The target is an Hpt domain-containing protein from an unclassified Roseinatronobacter.

Here is the target sequence: MTSEVLDHETLAALLEAGGIEIAAALAEQLTNDFTRIHDSADAQISRLDLGEKPDFKAIHMIAHEMKGLALTIGAHKLADVSLRAEVLARDKDGEALASHLPEFTALCDRVRDALEQSIESLIT

And here is the starting nanobody, numbered sequentially along its chain: QVQLQESGGGLVQAGGSLRLSCAASERISSLGTMGWFRQAPGREREFLAQINLNIGFPYYAESVKDRTTISRDNAKNTVYLEMNNLNADDTGIYFCAASRAFVNFEYFDPHYWGQGTQVTVSS

Predicted starting complex, target first:
Amino acid sequence: MTSEVLDHETLAALLEAGGIEIAAALAEQLTNDFTRIHDSADAQISRLDLGEKPDFKAIHMIAHEMKGLALTIGAHKLADVSLRAEVLARDKDGEALASHLPEFTALCDRVRDALEQSIESLIT
Amino acid sequence: QVQLQESGGGLVQAGGSLRLSCAASERISSLGTMGWFRQAPGREREFLAQINLNIGFPYYAESVKDRTTISRDNAKNTVYLEMNNLNADDTGIYFCAASRAFVNFEYFDPHYWGQGTQVTVSS
């Protein structure tokens, strides 16, 4: 079963590799990692909403890290959107980055929901 | 910023073994993943092994998994790579790498890299 934003089979293969006890621990770790990175991105977006200058170094690191996690869990659209954010931050393109971040945030929310649903179906 | 320092490289006889160490500037229990790559002259960097630092579970590249072990020592803040039955194709620079999240290094370039350590296998 594959959702539009998360390849369930990729996540299932990852979680099943070490057996049920490893799967539960890994699922918790992936959720915590996703939440940490997502919260970091939201904090940067909040700074921009308050009129602060983009912290390009921080955004670059956040986008790079989310791209890696997205590829690992099978969230290919999020990986693509993260790569774009990474490039825009590297190039210090503040206007394009600010225009891109709403799409990034919306996709993060959708992937979070899909990840929770997939984990529940695989582990519960 | 995580800093990584490799050690244990050098000259090794064909058929022999290597044991590399990577010391991290932070406690490795606070990182998600550490792993090893190598780069032979004129070739692309090649993933070898990684270890999930929360649960201790290792992952290996298929080409080397039969002769490779990755392990950790939390007390020494260090990750190890052991590889047996070396041959000339194993010559190259071996890099330690890390990420704060658990990620699959076969698809994702780690953010943190060591400077690398040279391993030369004599025939």
């Amino acid at each position: 079963m594959t959702s539009e934003v998360l390849d369930h089979e990729t996540l299932a293969a990852l979680l099943e590799a070490g057996g049920i006890e490893i799967a539960a621990a890994l699922a918790e770790q992936l959720t915590n990692d996703f939440t940490r990175i997502h919260d970091s991105a939201d904090a940067q977006i909040s700074r921009l909403d308050l009129g602060e200058k983009p912290d390009f170094k921080a955004i670059h690191m956040i986008a790079h890290e989310m791209k890696g996690l997205a590829l690992t869990i099978g969230a290919h659209k999020l990986a693509d959107v993260s790569l774009r954010a990474e490039v825009l931050a590297r190039d210090k393109d503040g206007e394009a980055l600010a225009s891109h971040l709403p799409e990034f945030t919306a996709l993060c929310d959708r992937v979070r929901d899909a990840l929770e649903q997939s984990i529940e179906s695989l582990i519960t | 910023q995580v800093q990584l320092q490799e050690s244990g490289g050098g000259l090794v006889q064909a058929g022999g073994s290597l044991r590399l160490s990577c010391a991290a500037s932070e406690r490795i229990s606070s990182l998600g993943t550490m792993g090893w790559f190598r780069q032979a002259p004129g070739r692309e960097r090649e993933f070898l092994a990684q270890i999930n630092l929360n649960i201790g579970f290792p992952y290996y590249a298929e080409s080397v998994k039969d002769r490779t072990t990755i392990s950790r020592d939390n007390a020494k803040n260090t990750v190890y790579l052991e590889m047996n039955n070396l041959n000339a194709d194993d010559t190259g620079i071996y890099f330690c790498a890390a990420s704060r999240a658990f990620v699959n290094f076969e698809y994702f370039d780690p953010h943190y890299w060591g400077q690398g350590t040279q391993v030369t296998v004599s025939s």

Every structure and every effect on binding that I describe is computed, not measured in a laboratory.

We set the binder's Asn104Leu variant against the starting design, and its predicted binding is far superior. In the CDR3 loop, Asn104 makes a backbone hydrogen bond to target Thr72. Leucine keeps that bond and adds nonpolar contact with target Leu14 and Thr72. Elsewhere, binder Ile55, Phe57 and Phe102 gain contacts too, so I infer a closer fit that extends beyond this side chain. This becomes the running best.

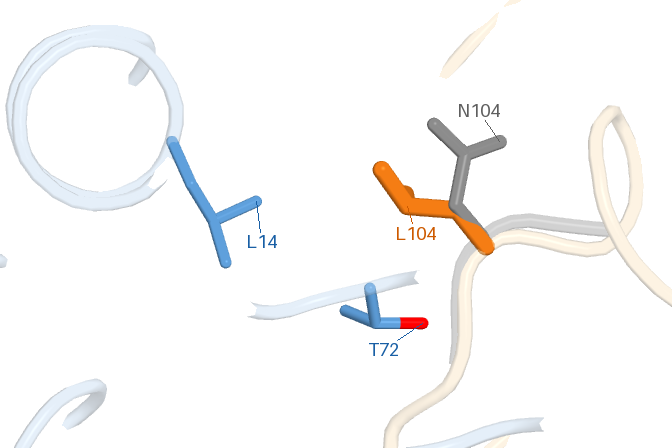
Asn104Leu beside target Leu14 and Thr72, with the old side chain gray, the new one orange and target residues blue. Only one of the repeated predictions is pictured each time, with dashes for its possible hydrogen bonds; some don't hold up in repeat predictions, and the text doesn't count them.

Next comes Asp109Thr, which I expect, from the prediction, to weaken binding greatly. This CDR3 position gives up its backbone hydrogen bond to target His64 and rests against target Glu65 instead. The whole binder shifts, and its Asn52 loses a hydrogen bond to target Gln29. Aspartate may help hold the loop in shape, and it stays.

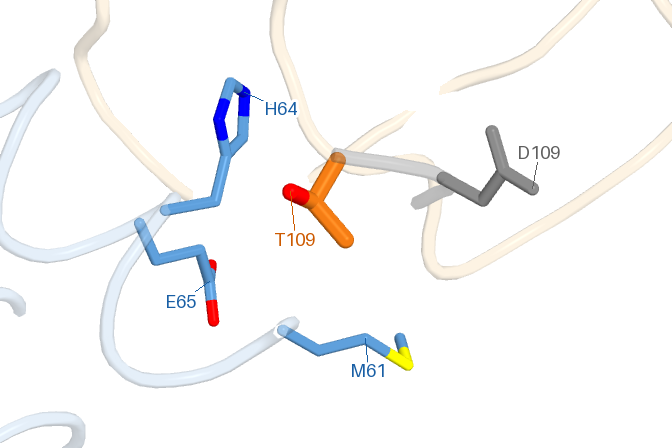
Asp109Thr near target Met61, His64 and Glu65, with the old binder laid onto the new pose.

The Pro110Asn substitution is roughly neutral for predicted affinity. Both side chains only graze target His64, which suggests that this CDR3 position is peripheral. Binder Phe57 lets go of target Ala17, and binder Phe108 of target Lys67, at no evident cost. The running best keeps proline.

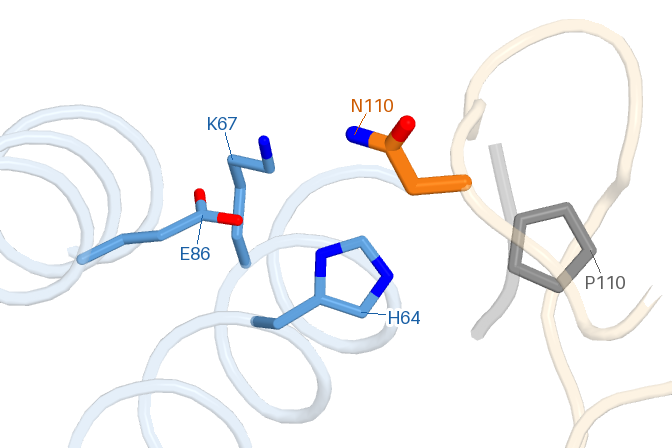
Pro110Asn with target His64, Lys67 and Glu86.

With Phe102Thr/Phe108Asn/Pro110Lys installed, the nanobody is predicted to be a far poorer binder. Two CDR3 rings give way to small polar groups: Phe102, which lies against target Leu14, Leu26, Gln29 and Thr72, and Phe108, which covers target His64, Lys67 and Gly68. Losing that surface is a plausible cause, but the variant cannot be placed reliably, and I cannot separate the changes. None is kept.

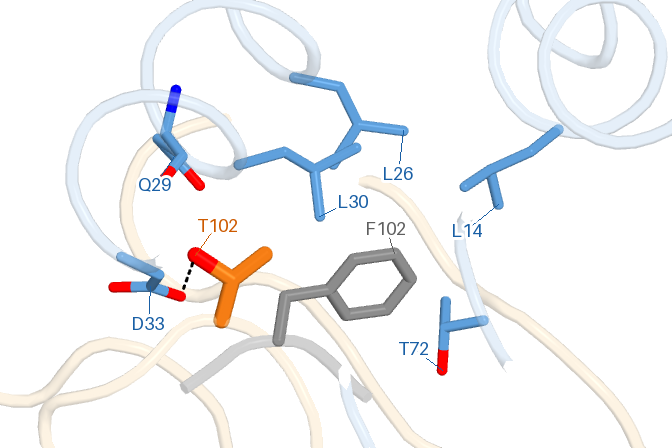
Phe102Thr with target Leu14, Leu26, Gln29, Leu30, Asp33 and Thr72.

Phe102Trp makes modelled binding weaker. Tryptophan retains the backbone hydrogen bond to target Asp33 and still meets Leu26 and Gln29, but loses the target's Leu14 and Thr72. Binder Phe57 also parts from target Ile22. The larger ring seems to fit this partly hydrophobic patch less well, so phenylalanine stays.

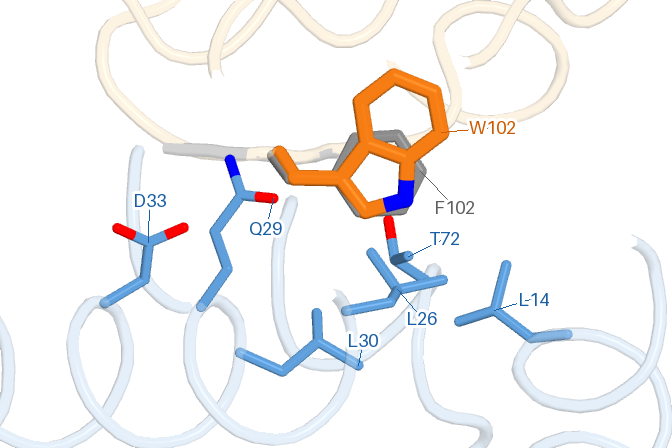
Phe102Trp among target Leu14, Leu26, Gln29, Leu30, Asp33 and Thr72.

Set against the running best, Val103His/Leu104Val is far inferior in computed binding. In CDR3, histidine keeps valine's contact with target Gly68 and also reaches Glu65. Next door, the shorter, branched Val104 still touches target Thr72, but loses the backbone bond to it and the contact with target Leu14. That missing bond may matter, though the bulkier histidine could also be responsible. We keep neither.

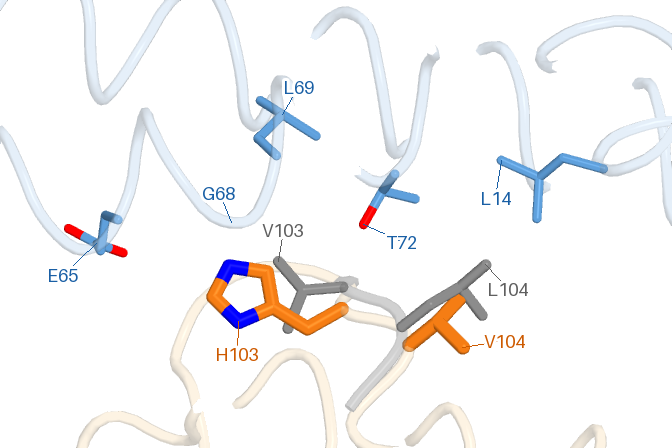
Val103His/Leu104Val with target Leu14, Glu65, Gly68, Leu69 and Thr72.

My reading of the prediction is that Gly32Asn/Phe108Ile weakens binding. In CDR1, glycine hardly reaches target Gln29, whereas asparagine rests on it and hydrogen bonds to target Asp33. Ile108 meets the same target residues as the ring it replaces. Around target Gln29, binder Asn54 gains a hydrogen bond, Asn52 loses one and Phe102 loses contact. These exchanges do not clearly explain the decline, and the pair is dropped.

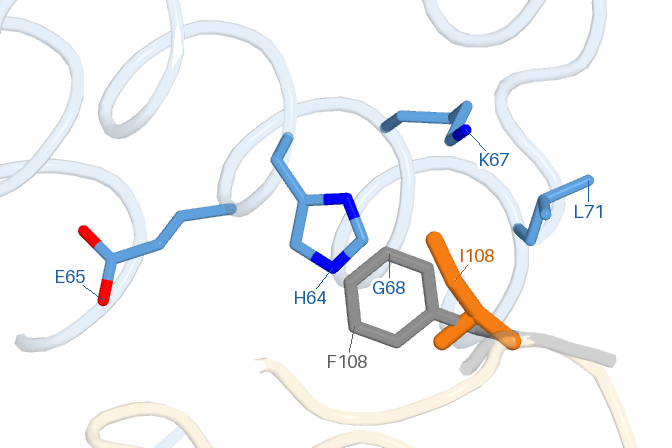
Phe108Ile with target His64, Glu65, Lys67, Gly68 and Leu71.

The Asn52Lys/Asp109Asn substitutions sharply reduce predicted affinity. In the running best, Asn52 of CDR2 hydrogen bonds to target Gln29, and Asp109 has its backbone bond to target His64. A long, positive lysine might fit poorly, or the lost negative charge might unsettle CDR3. With no trustworthy pose for the variant, I cannot say which. The running best stands.

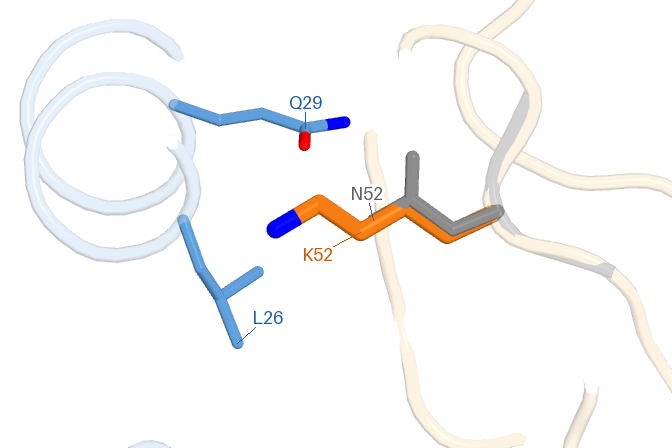
Asn52Lys near target Leu26 and Gln29, with the variant laid onto the earlier design's pose.

With Ala101Val/His111Tyr installed, we have a binder that is predicted to be superior. Ala101 touches target Asp33 and Glu65; valine keeps Asp33 and trades Glu65 for Ile37, a natural hydrophobic partner. Further along CDR3, His111 touches target Met61, while tyrosine spans both Met61 and His64. Either larger side chain may fill spare room, although binder Phe102 loses target Leu14. Both changes join the running best.

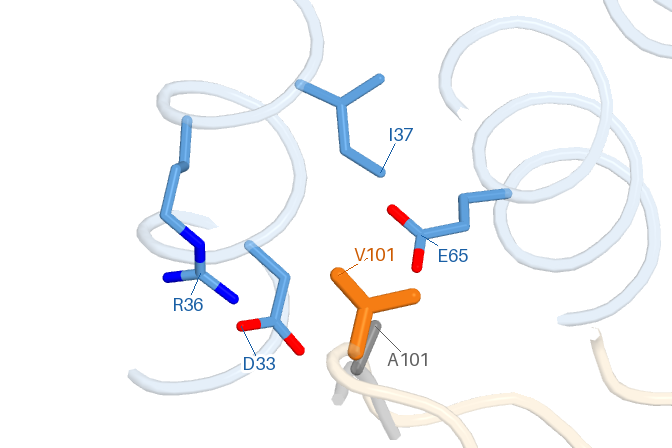
Ala101Val with target Asp33, Arg36, Ile37 and Glu65.

Tyr107Met makes predicted binding much weaker. This CDR3 tyrosine only brushes target Leu71, and methionine finds no lasting partner, while binder Arg100 gains contact with target Glu65. The contacts do not account for so large a loss. Perhaps the ring supports the loop in a way a flexible chain cannot. Tyrosine stays.

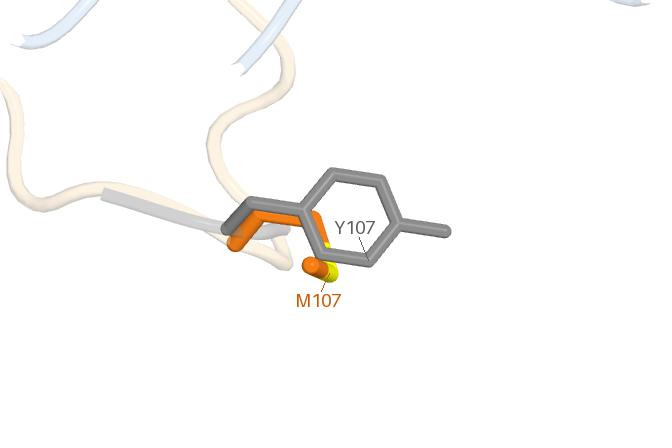
Tyr107Met, with no target residue close enough to be drawn.

The Phe57Val/Phe102Leu/Asp109Ser variant, compared with the running best, is computed to bind far less well. In CDR2, Val57 keeps target Ile22 but loses the ring's contact with Gly18. Leu102 moves from target Leu26 and Thr72 to Gln29 and Leu30, and binder Leu104 loses target Leu14. The backbone bonds at binder positions 102 and 109 survive, so I suspect that the side chains themselves matter, without knowing which matters most. Nothing is carried forward.

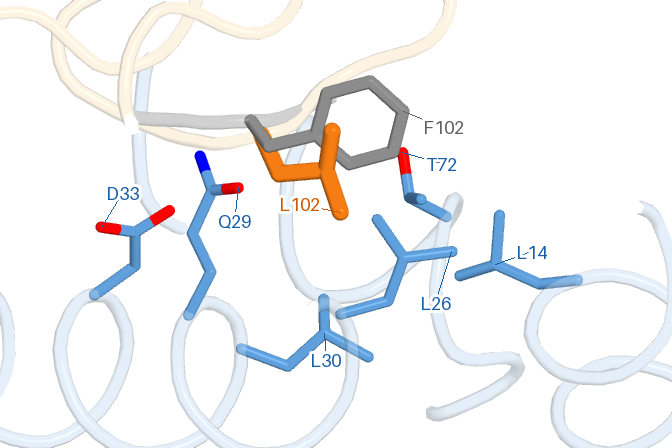
Phe102Leu with target Leu14, Leu26, Gln29, Leu30, Asp33 and Thr72.

For Phe105Pro, my expectation from the modelling is stronger binding. Neither residue at this CDR3 position holds on to the target. Around it, though, binder Arg100 and Val101 gain contact with target Glu65, and binder Tyr107 settles onto target Leu71. Meanwhile, binder Ile55 loses target Ile22 and binder Phe108 loses target Gly68. Proline restricts the backbone, so it may favor a useful loop shape. This is the new running best.

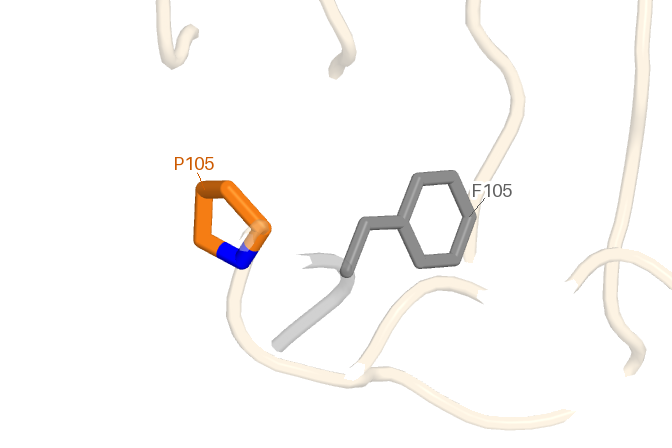
Phe105Pro, with no target residue near enough to appear.

The Leu31Phe/Pro58Thr/Leu104Asp substitutions enhance predicted affinity. Positions 31 in CDR1 and 58 in CDR2 have no persistent target contact, before or after. Asp104 gives up target Leu14 but keeps both the packing and the backbone bond at Thr72, suggesting that Leu14 is dispensable here. Binder Val101 trades target Glu65 for the nonpolar Leu69, and binder Asp109 loses packing against target His64. The contacts offer no clear cause, and no single change can take the credit. All three go forward.

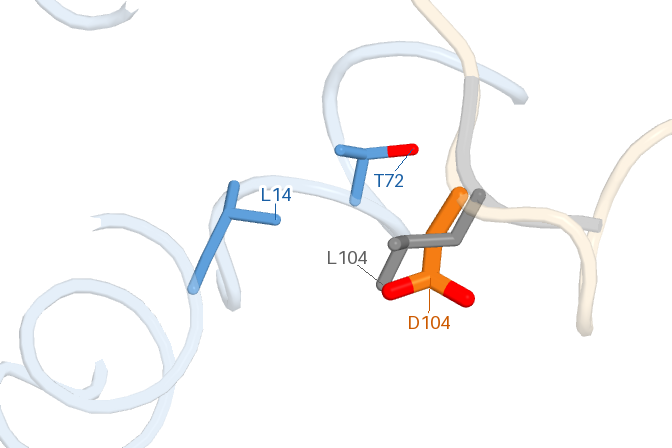
Leu104Asp beside target Leu14 and Thr72.

With Ser99Gly/Tyr107His in place, the nanobody is expected to be an inferior binder. Position 99 in CDR3 only skims target Glu65 either way, and histidine rests on target Leu71 as tyrosine does, so the contacts leave this unexplained. Glycine may loosen the loop, or the smaller, more polar ring may suit leucine less. We keep the running best.

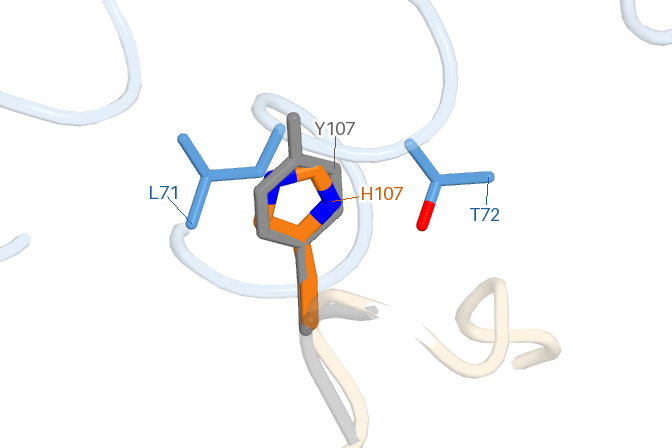
Tyr107His beside target Leu71 and Thr72.

Tyr107Trp makes essentially no difference to computed binding. Tryptophan lies against target Leu71, just as tyrosine does. Taken with the methionine and histidine variants, this suggests that a large aromatic ring is useful here and the hydroxyl is optional. The running best retains tyrosine.

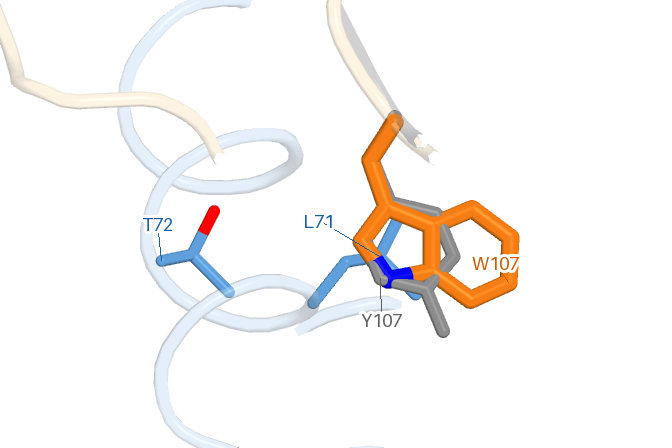
Tyr107Trp beside target Leu71 and Thr72.

We set Asn54Ser against the running best, and their predicted binding is about the same. Both small polar residues in this CDR2 position lean on target Gln29, so the amide appears unnecessary for that contact. The change is not adopted.

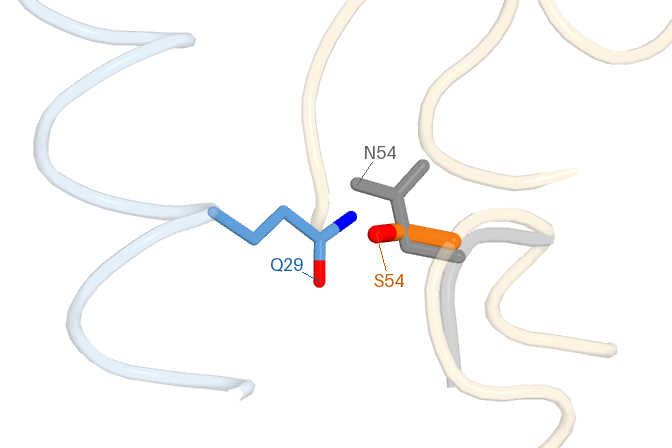
Asn54Ser beside target Gln29.

Going by the prediction, Val101Asn/Tyr107Val/Asp109Thr weakens binding severely. Asn101 keeps target Asp33 and Ile37 but loses Leu69, and puts a polar amide beside a hydrophobic partner. Val107 still touches target Leu71, and Thr109 keeps the backbone bond to target His64, while binder Arg100 loses its backbone bond to target Glu65. Replacing the ring at 107 or the aspartate at 109 has hurt before, so the blame may be shared. None is kept.

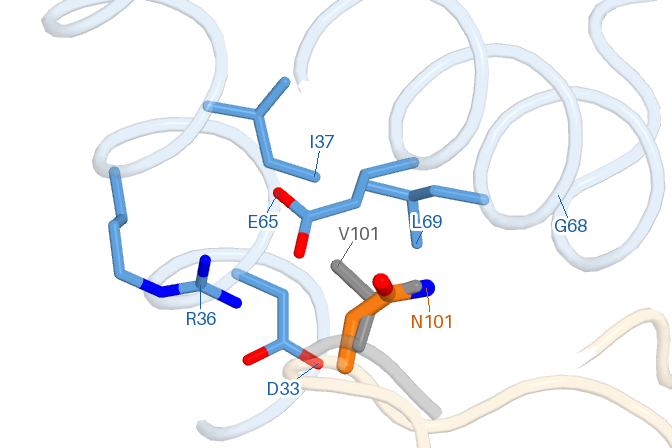
Val101Asn with target Asp33, Arg36, Ile37, Glu65, Gly68 and Leu69.

The Arg100Phe/Val101Arg/Asp109Asn substitutions greatly reduce modelled affinity. In the running best's CDR3, Arg100 makes backbone bonds to target Arg36 and Glu65, and Val101 nestles among target Asp33, Ile37 and Leu69. The variant removes a positive charge near that glutamate, replaces a compact hydrophobe with a long charged chain, and neutralizes binder position 109. Any of these might hurt, but the pose is too uncertain to tell. The running best is unchanged.

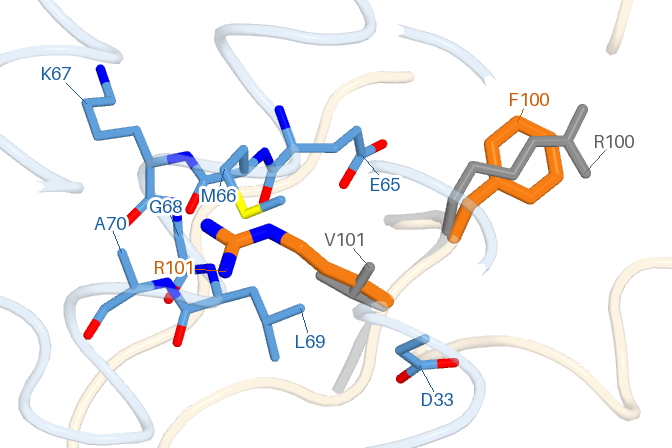
Arg100Phe/Val101Arg laid onto the earlier design's pose, with target Asp33 and Glu65 through Ala70.

The overall best therefore carries Leu31Phe/Pro58Thr/Ala101Val/Asn104Asp/Phe105Pro/His111Tyr. It is predicted to bind far better than the starting design, through a confidently modelled interface.

Here is its sequence: QVQLQESGGGLVQAGGSLRLSCAASERISSFGTMGWFRQAPGREREFLAQINLNIGFTYYAESVKDRTTISRDNAKNTVYLEMNNLNADDTGIYFCAASRVFVDPEYFDPYYWGQGTQVTVSS

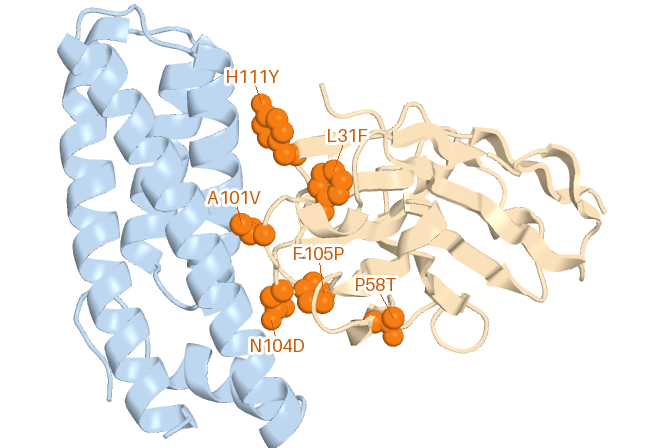
The whole final complex, with the target pale blue, the binder pale orange and side chains that differ from the start as orange spheres.

So what does this target want? The predictions favor a CDR3 that lays nonpolar side chains across its helices. At binder position 102, phenylalanine fits target Leu26 and Thr72 better than tryptophan does. Binder Val101, against target Ile37 and Leu69, and Tyr111, against target His60, Met61 and His64, are favored as a pair. Position 104 accepts leucine or, in the final background, aspartate, both of which touch target Thr72 and keep the backbone bond to it. Further backbone bonds come from binder positions 100, 102 and 109.

In CDR2, the favored design offers small polar residues at 52 and 54 to target Gln29, and hydrophobic Ile55 and Phe57 to the patch around target Ile22 and Leu26. The predictions also favor the binder's Pro105, a large aromatic at 107 and Asp109, perhaps for their effect on loop shape. They argue against stripping out the interface's aromatic rings, and against replacing Asp109: every variant that does so, alone or with other changes, is predicted to bind far worse.